Shaping a nanobody interface against TnpV

The starting design was a nanobody of 121 residues, modelled against a largely helical surface of the TnpV protein from Bacillota. Nothing here was measured experimentally: all structures and binding effects were computational predictions.

Target sequence: MRTEPLMNFSYRQGENGMMYPELQISENPQTDRMPVGRYGKLWKEYMMEKHPHRLSELVAQGKVKEVILKVDEEAEQRKERLIQQFLLKQPMPDTEDTMERAGHMNSLTKQAEEIVLDELVMKVR

Starting nanobody: QVQLVESGGGVVQPGRSLRLSCAASGFTSRIFAMGWYRQAPGKQRELVARISTLDGKTNYADSVKGRFTISRDNSKNTMYLQMNSLKPEDTAVYYCAAESLSRGGGYQVHWGQGTQVTVSS

Here is the predicted structure of the unmutated complex.
Amino acid sequence: MRTEPLMNFSYRQGENGMMYPELQISENPQTDRMPVGRYGKLWKEYMMEKHPHRLSELVAQGKVKEVILKVDEEAEQRKERLIQQFLLKQPMPDTEDTMERAGHMNSLTKQAEEIVLDELVMKVR
Amino acid sequence: QVQLVESGGGVVQPGRSLRLSCAASGFTSRIFAMGWYRQAPGKQRELVARISTLDGKTNYADSVKGRFTISRDNSKNTMYLQMNSLKPEDTAVYYCAAESLSRGGGYQVHWGQGTQVTVSS
Repeated sequence: MRTEPLMNFSYRQGENGMMYPELQISENPQTDRMPVGRYGKLWKEYMMEKHPHRLSELVAQGKVKEVILKVDEEAEQRKERLIQQFLLKQPMPDTEDTMERAGHMNSLTKQAEEIVLDELVMKVR
Repeated sequence: QVQLVESGGGVVQPGRSLRLSCAASGFTSRIFAMGWYRQAPGKQRELVARISTLDGKTNYADSVKGRFTISRDNSKNTMYLQMNSLKPEDTAVYYCAAESLSRGGGYQVHWGQGTQVTVSS
């Protein structure tokens, strides 16, 4: 029986059988201790669904978590840069209403996320 | 862990000055704006001043324009509010706020615990 721990460790075997050995030692022990983010998880799900053979190669190489963390970092950095660019063209509304400011930022964040998902997350590595 | 720590509040006489500070720590994503809000008893929280971290633009409530100045120390993620010519109407709890992006998620506003400013004769 397996429990799903927080994003600190041992992530992940395929649930439908042997995608990769559970005992494989990562080539980068430092990355084994870092938490995984949402975009890296989405990337892994994409790979399981669309590119399972390539994912199996990465498992055999002990590189899955390293790639997950790289996707996380690249996606977050790109999202932040896009939002900064969007704010230059569509500045925050001049209002004291916190709901209106949050709505504007959430709209820009959704736009940035669509680009990031397409460009960096739903891609084979 | 995200923290906003206000300081500099106190009791002063009308016409005097105070300088509030807000130190931000523990943010893992960029802060896009910082600001001061205030809430007097029985009233809604209102914006006092805001500064953008992108271009340094400032916004002030009409009631404080010309008297208050918001500024930021880029090297420390610390924001200041210089409050000159204080009036009894400025009496309130003053809150620091920071607007940031969560990792993997959306936009958030973080609040400090507040610092009391009392202006009385």

Residues are numbered sequentially along each chain, not by an antibody scheme. At the start, the binder's CDR1 laid Arg30 against target Gln84 and Phe32 against target Leu87 and Met105. In CDR2, Leu54 also met target Leu87, while Arg50 lay against target Arg101 despite their like charges. Framework Leu47 rested on target Glu96.

In CDR3, Glu99 formed a salt bridge with target Arg101, Leu101 touched target Ile83, and Tyr107 covered target Ala102 and Met105. Binder Arg103 paired with target Glu73 and lay along target Glu76, which accepted a hydrogen bond from the backbone of binder Gly104. Each round modified the best design so far, called the parent sequence, and was judged against it.

Round 1. The R50E and Y107N variant's predicted grip on the target was far looser than before, and the parent sequence stood. Binder Arg50 had rested on target Arg101, and binder Tyr107 on target Ala102 and Met105. The variant could not be placed reliably. Losing the aromatic ring may have outweighed any relief of charge repulsion, although the two effects were not separated.

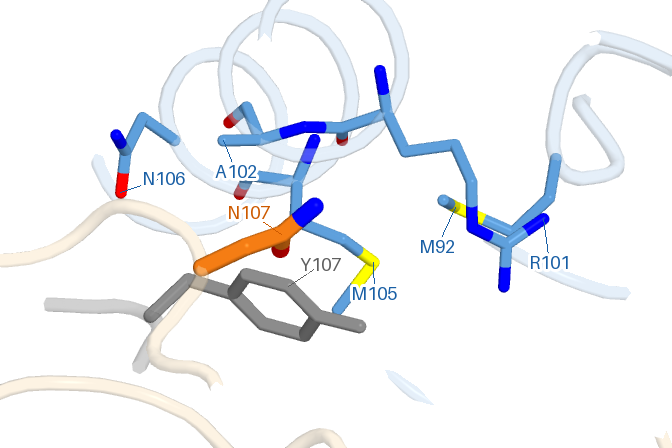
Y107N is overlaid on the earlier pose, with the old side chain gray, the new one orange, and target residues including Arg101, Ala102 and Met105 blue. In every panel, a dashed line is a polar contact in that particular model; the text counts only contacts that most of the models share.

Round 2. L101E with R103N was predicted to impair binding severely, and the pair was dropped. No dependable pose emerged. In the parent sequence, Leu101 had made a hydrophobic contact with target Ile83, and Arg103 a salt bridge with target Glu73. Adding a carboxylate while removing a positive charge plausibly suited this glutamate-rich helix poorly.

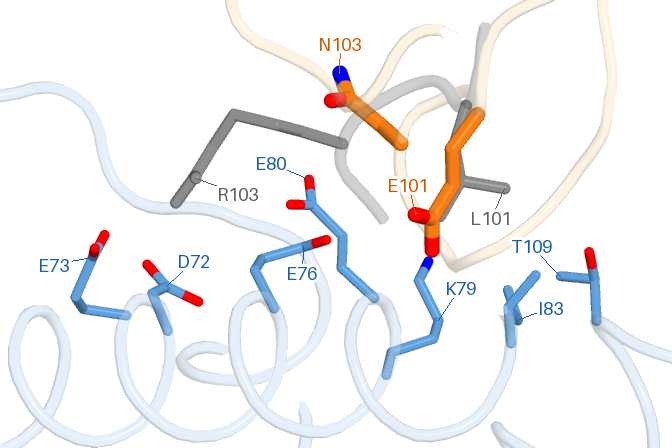
L101E and R103N are overlaid on the earlier pose near target Glu73, Glu76, Glu80 and Ile83.

Round 3. For R50N, the computed verdict was an impaired binder, so arginine stayed. Asparagine removed the positive charge beside target Arg101, yet left the binding pose uncertain. This suggested that the long arginine side chain contributed more than the repulsion cost.

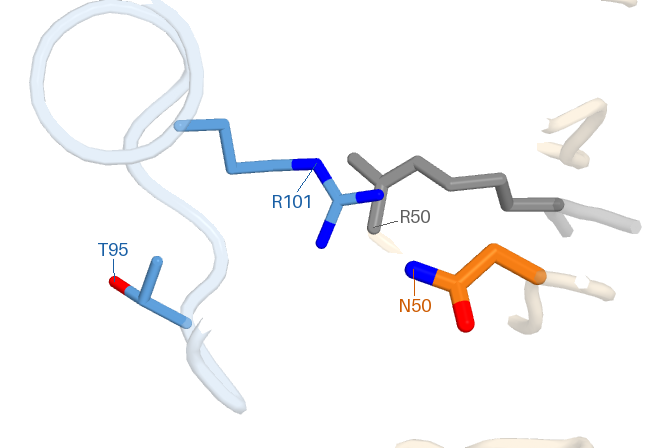
R50N is shown with target Thr95 and Arg101.

Round 4. With R30S and L54D, the binder was expected to bind far less tightly, and neither substitution was kept. Binder Arg30 had lain on target Gln84 and binder Leu54 on target Leu87, but the variant had no trustworthy placement. Shortening the first side chain, putting a charge beside a hydrophobic residue with the second, or both could have been responsible.

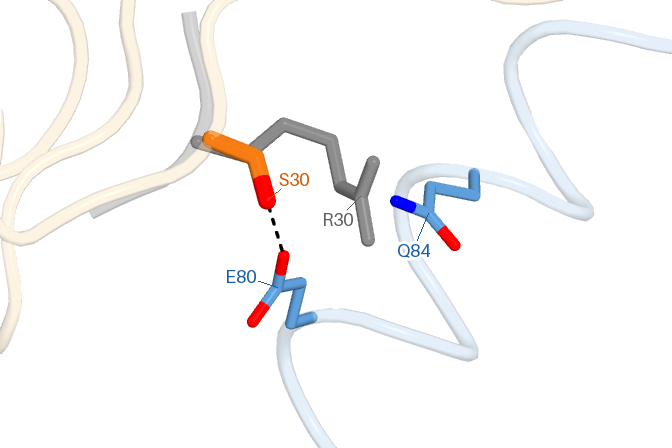
R30S is shown with target Glu80 and Gln84.

Round 5. The G104H variant's modelled grip was tighter than before, and it became the parent sequence. The backbone hydrogen bond from binder Gly104 to target Glu76 disappeared, and histidine found no lasting partner. However, the nanobody shifted, and its Arg50 gained a salt bridge with target Asp94. The benefit may therefore have been indirect, since the local contacts did not explain it.

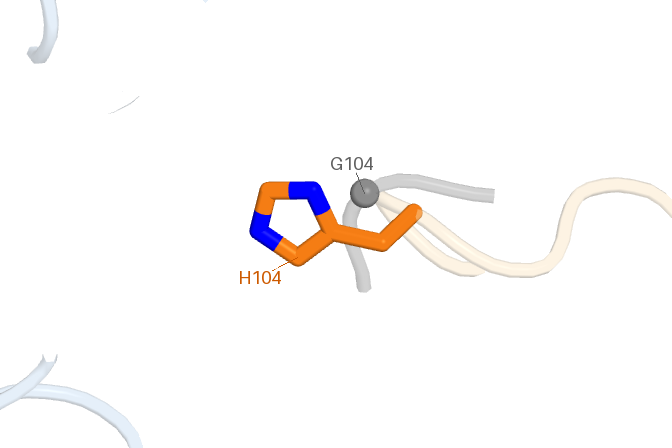
G104H is shown with the old binder overlaid on the new pose and no target residue near enough to draw.

Round 6. N59S with R103K was predicted to impair binding, and the parent sequence was retained. In a shifted pose, binder Ser59 preserved asparagine's hydrogen bond to target Asp94 but not its packing. Binder Lys103 still lay along target Glu76, but lacked the salt bridges that arginine had by then made with target Glu73 and Glu80. Both substitutions looked conservative, yet each gave up an interaction.

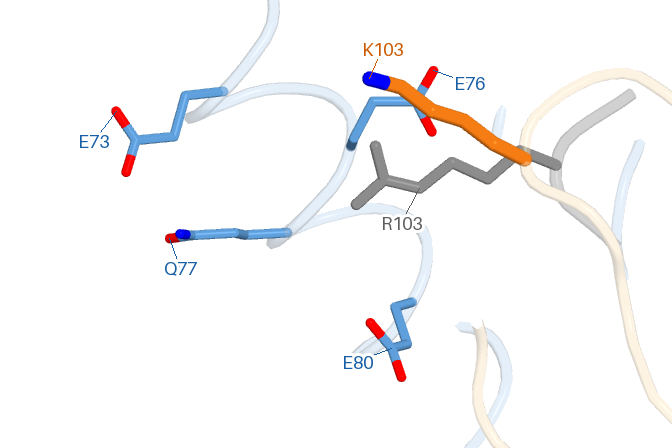
R103K is shown with target Glu73, Glu76, Gln77 and Glu80.

Round 7. For L101I with R103N, the computed verdict was a weaker binder, which was set aside. Binder Leu101 had reached target Ile83 and Met105, whereas isoleucine kept only Ile83. Binder Asn103 lost arginine's salt bridges and merely grazed target Glu76 and Lys79. As the pose moved, binder Phe32 gained packing on target Leu87 and the binder's Gly105 backbone bonded to target Thr109, but binder Arg30 left target Gln84. The gains apparently did not cover the losses.

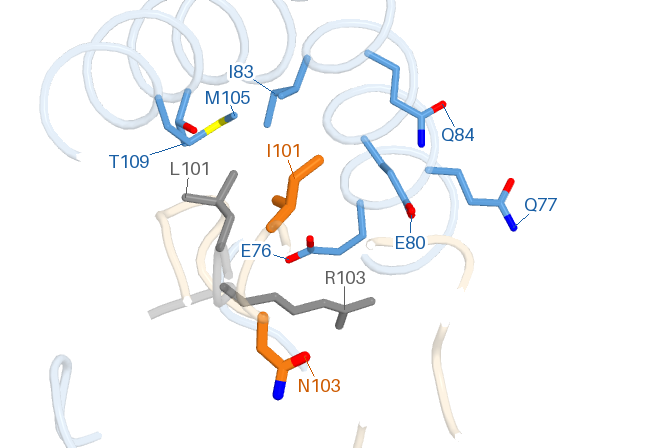
L101I and R103N are shown with target Glu76, Glu80, Ile83 and Met105.

Round 8. With A33M and L54V, the binder was expected to bind more tightly, and both entered the parent sequence. Binder Met33 brushed target Met92 and Arg101, where alanine had brushed only Arg101. Binder Val54 met target Leu88, where leucine had met Leu87. The nanobody resettled, its Phe32 gaining target Leu87 and its Tyr37 and Arg50 engaging target Glu96 by a hydrogen bond and a salt bridge, respectively. It gave up Arg30's packing on target Gln84, Leu47's backbone hydrogen bond to target Glu96, and Arg50's to the backbone of target Thr95. The new seating may have supplied the gain, but neither substitution could be credited alone.

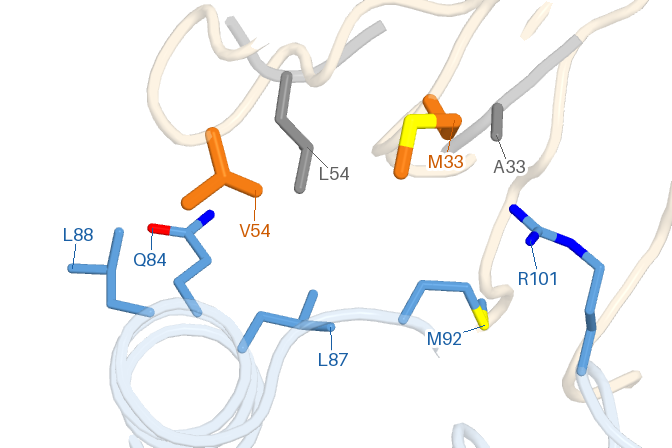
A33M and L54V are shown with target Leu87, Leu88, Met92 and Arg101.

Round 9. The R30K and L101K variant's predicted grip was looser, and it was discarded. Binder Arg30 had packed and formed a salt bridge with target Glu80, whereas lysine only skimmed target Gln84. Binder Lys101 retained target Met105 but exchanged Ile83 for Thr109. Either the lost charge pair or the lost hydrophobic contact could have mattered.

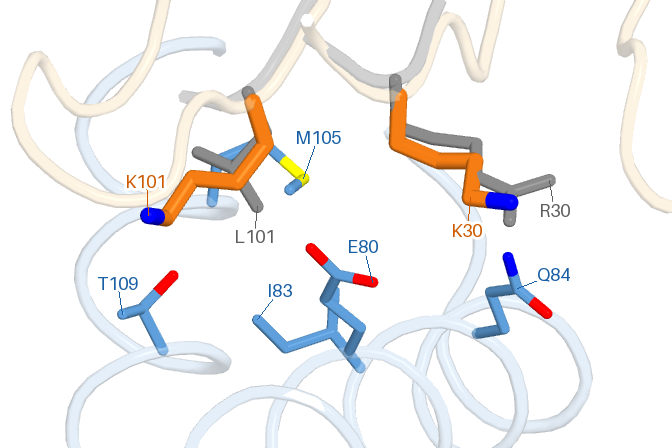
R30K and L101K are shown with target Glu80, Ile83, Gln84, Met105 and Thr109.

Round 10. Y107D was predicted to impair binding greatly, so tyrosine remained. Its ring had spread across target Arg101, Ala102 and Met105, and with aspartate no convincing pose was found. Even with a target arginine nearby, a small acidic group seemed no substitute for that broad packing surface.

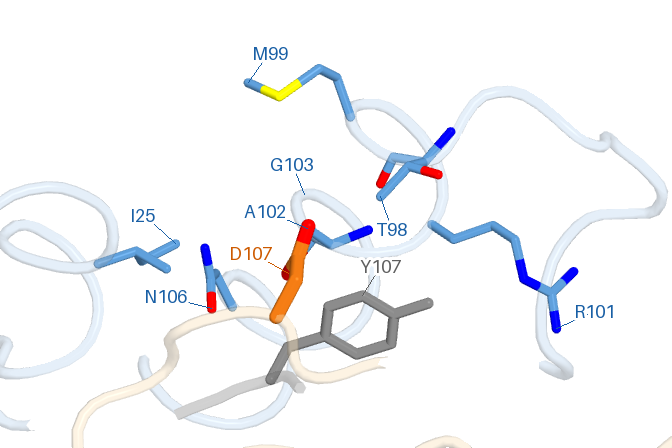
Y107D is overlaid on the earlier pose near target Thr98, Arg101, Ala102 and Asn106.

Round 11. For G105V, the computed verdict was a roughly equivalent binder, and the parent sequence was unchanged. Glycine had made no persistent contact, and valine scarcely reached target Tyr11. The pose moved and binder Arg103 gained a salt bridge with target Glu80, without a clear net benefit.

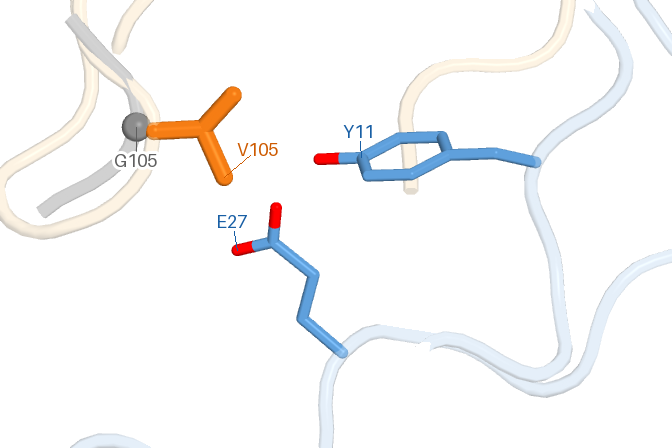
G105V is shown near target Tyr11 and Glu27, with the old binder overlaid on the new pose.

Round 12. With R30F, the binder was expected to bind more tightly, and the substitution was carried forward. Arginine's salt bridge to target Glu80 was lost, but in an adjusted pose the ring lay against both Glu80 and Gln84. Polar side chains also have nonpolar carbon segments, and covering these was perhaps worth more than the charge pair.

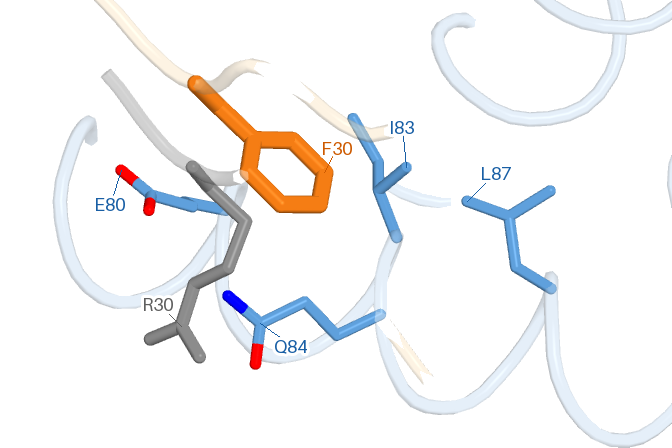
R30F is shown with target Glu80, Ile83, Gln84 and Leu87.

Round 13. The L101F variant's modelled grip was looser than before, and leucine was kept. Phenylalanine held on to target Ile83 but traded Met105 for Thr109. The accompanying shift gave binder Arg50 a salt bridge with target Asp94, which did not rescue the variant. Shape, and not hydrophobicity alone, appeared to matter here.

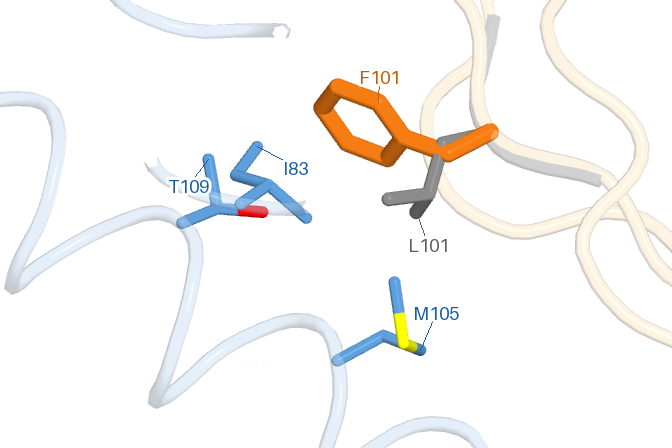
L101F is shown near target Ile83, Met105 and Thr109, with the old binder overlaid on the new pose.

Round 14. F32G was predicted to weaken binding sharply and was rejected. The ring had contacted target Leu87, Met92 and Met105, while glycine made no stable contact. Binder Phe30 reached target Met105 as the pose changed, but binder Tyr37 lost its hydrogen bond to target Glu96 and binder Asp55 left target Leu88. Phe32 thus seemed to anchor the nanobody on this hydrophobic patch.

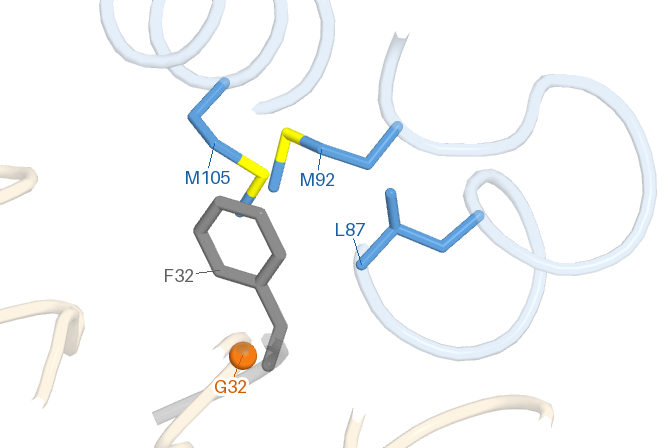
F32G is shown with target Leu87, Met92 and Met105.

Round 15. For F27E with S52Y, the computed verdict was an improved binder, which became the parent sequence. Binder position 27 had no consistent target contact before or after. Binder Tyr52, unlike serine, packed against target Met92 and hydrogen-bonded to target Arg101. In the shifted pose, binder Arg50 paired with target Asp94 and binder Tyr107 reached target Thr98, while binder Met33 and Tyr37 lost their respective interactions with target Met92 and Glu96. The contacts made tyrosine the likelier contributor, although it was not tested alone.

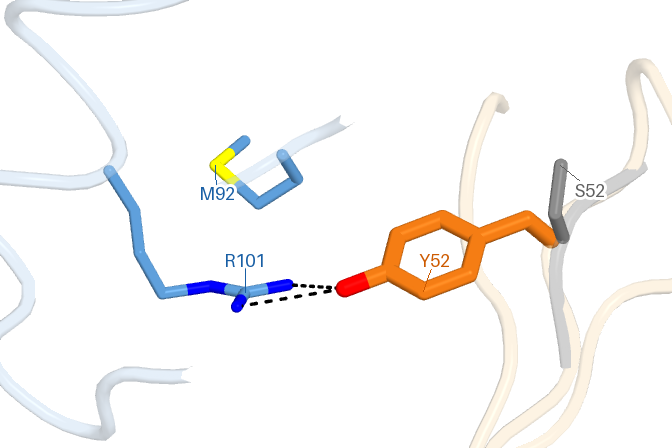
S52Y is shown with target Met92 and Arg101.

Round 16. With L101Y and V109L, the binder was expected to bind less tightly, and the parent sequence stood. Binder Tyr101 kept target Ile83 and both packed and hydrogen-bonded with target Thr109, but lost Met105. Binder position 109 only grazed target Thr98 with either side chain. The pose moved, restoring binder Tyr37's bond to target Glu96 but taking binder Tyr107 off target Arg101. As in round 13, a ring at binder position 101 may have fitted less well than leucine.

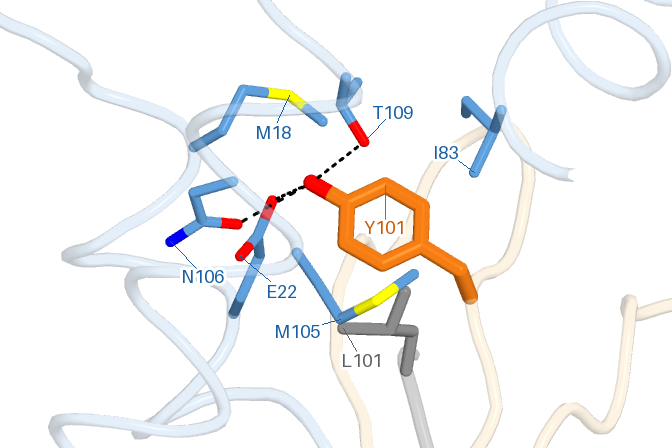
L101Y is shown with target Ile83, Met105, Asn106 and Thr109.

The best design overall came from round 15. It carried F27E, R30F, A33M, S52Y, L54V and G104H, had a confidently modelled interface, and was predicted to bind far better than the start.

Final nanobody: QVQLVESGGGVVQPGRSLRLSCAASGETSFIFMMGWYRQAPGKQRELVARIYTVDGKTNYADSVKGRFTISRDNSKNTMYLQMNSLKPEDTAVYYCAAESLSRHGGYQVHWGQGTQVTVSS

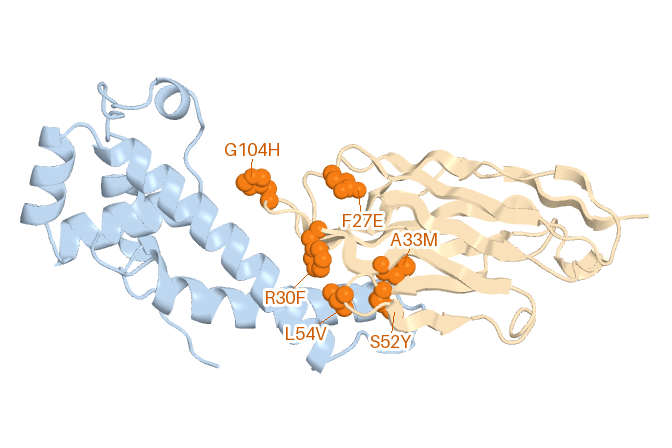
The final complex is shown with the target pale blue, the binder pale orange, and side chains that differ from the start as orange spheres.

The predictions favored a binder that covered the target's hydrophobic surface with well-fitted side chains: Phe32 on target Leu87, Met92 and Met105, Tyr107 across target Thr98, Arg101, Ala102 and Met105, and Leu101 spanning target Ile83 and Met105. Around these, they favored Phe30 on target Glu80 and Gln84. Binder Tyr52, at target Met92 and Arg101, and binder Val54, at target Gln84, Leu87 and Leu88, were supported only as members of paired substitutions. Histidine was preferred to glycine at binder position 104, apparently indirectly.

For the acidic flanks, the predictions favored arginines, with binder Arg50 facing target Asp94 and Glu96 and binder Arg103 facing target Glu73, although Arg103 was never replaced alone. Binder Glu99 paired with target Arg101 but was never varied. The predictions argued against stripping the rings from binder positions 32 and 107, shortening either arginine, putting a ring at position 101, and, less certainly, placing charges at positions 54 and 101.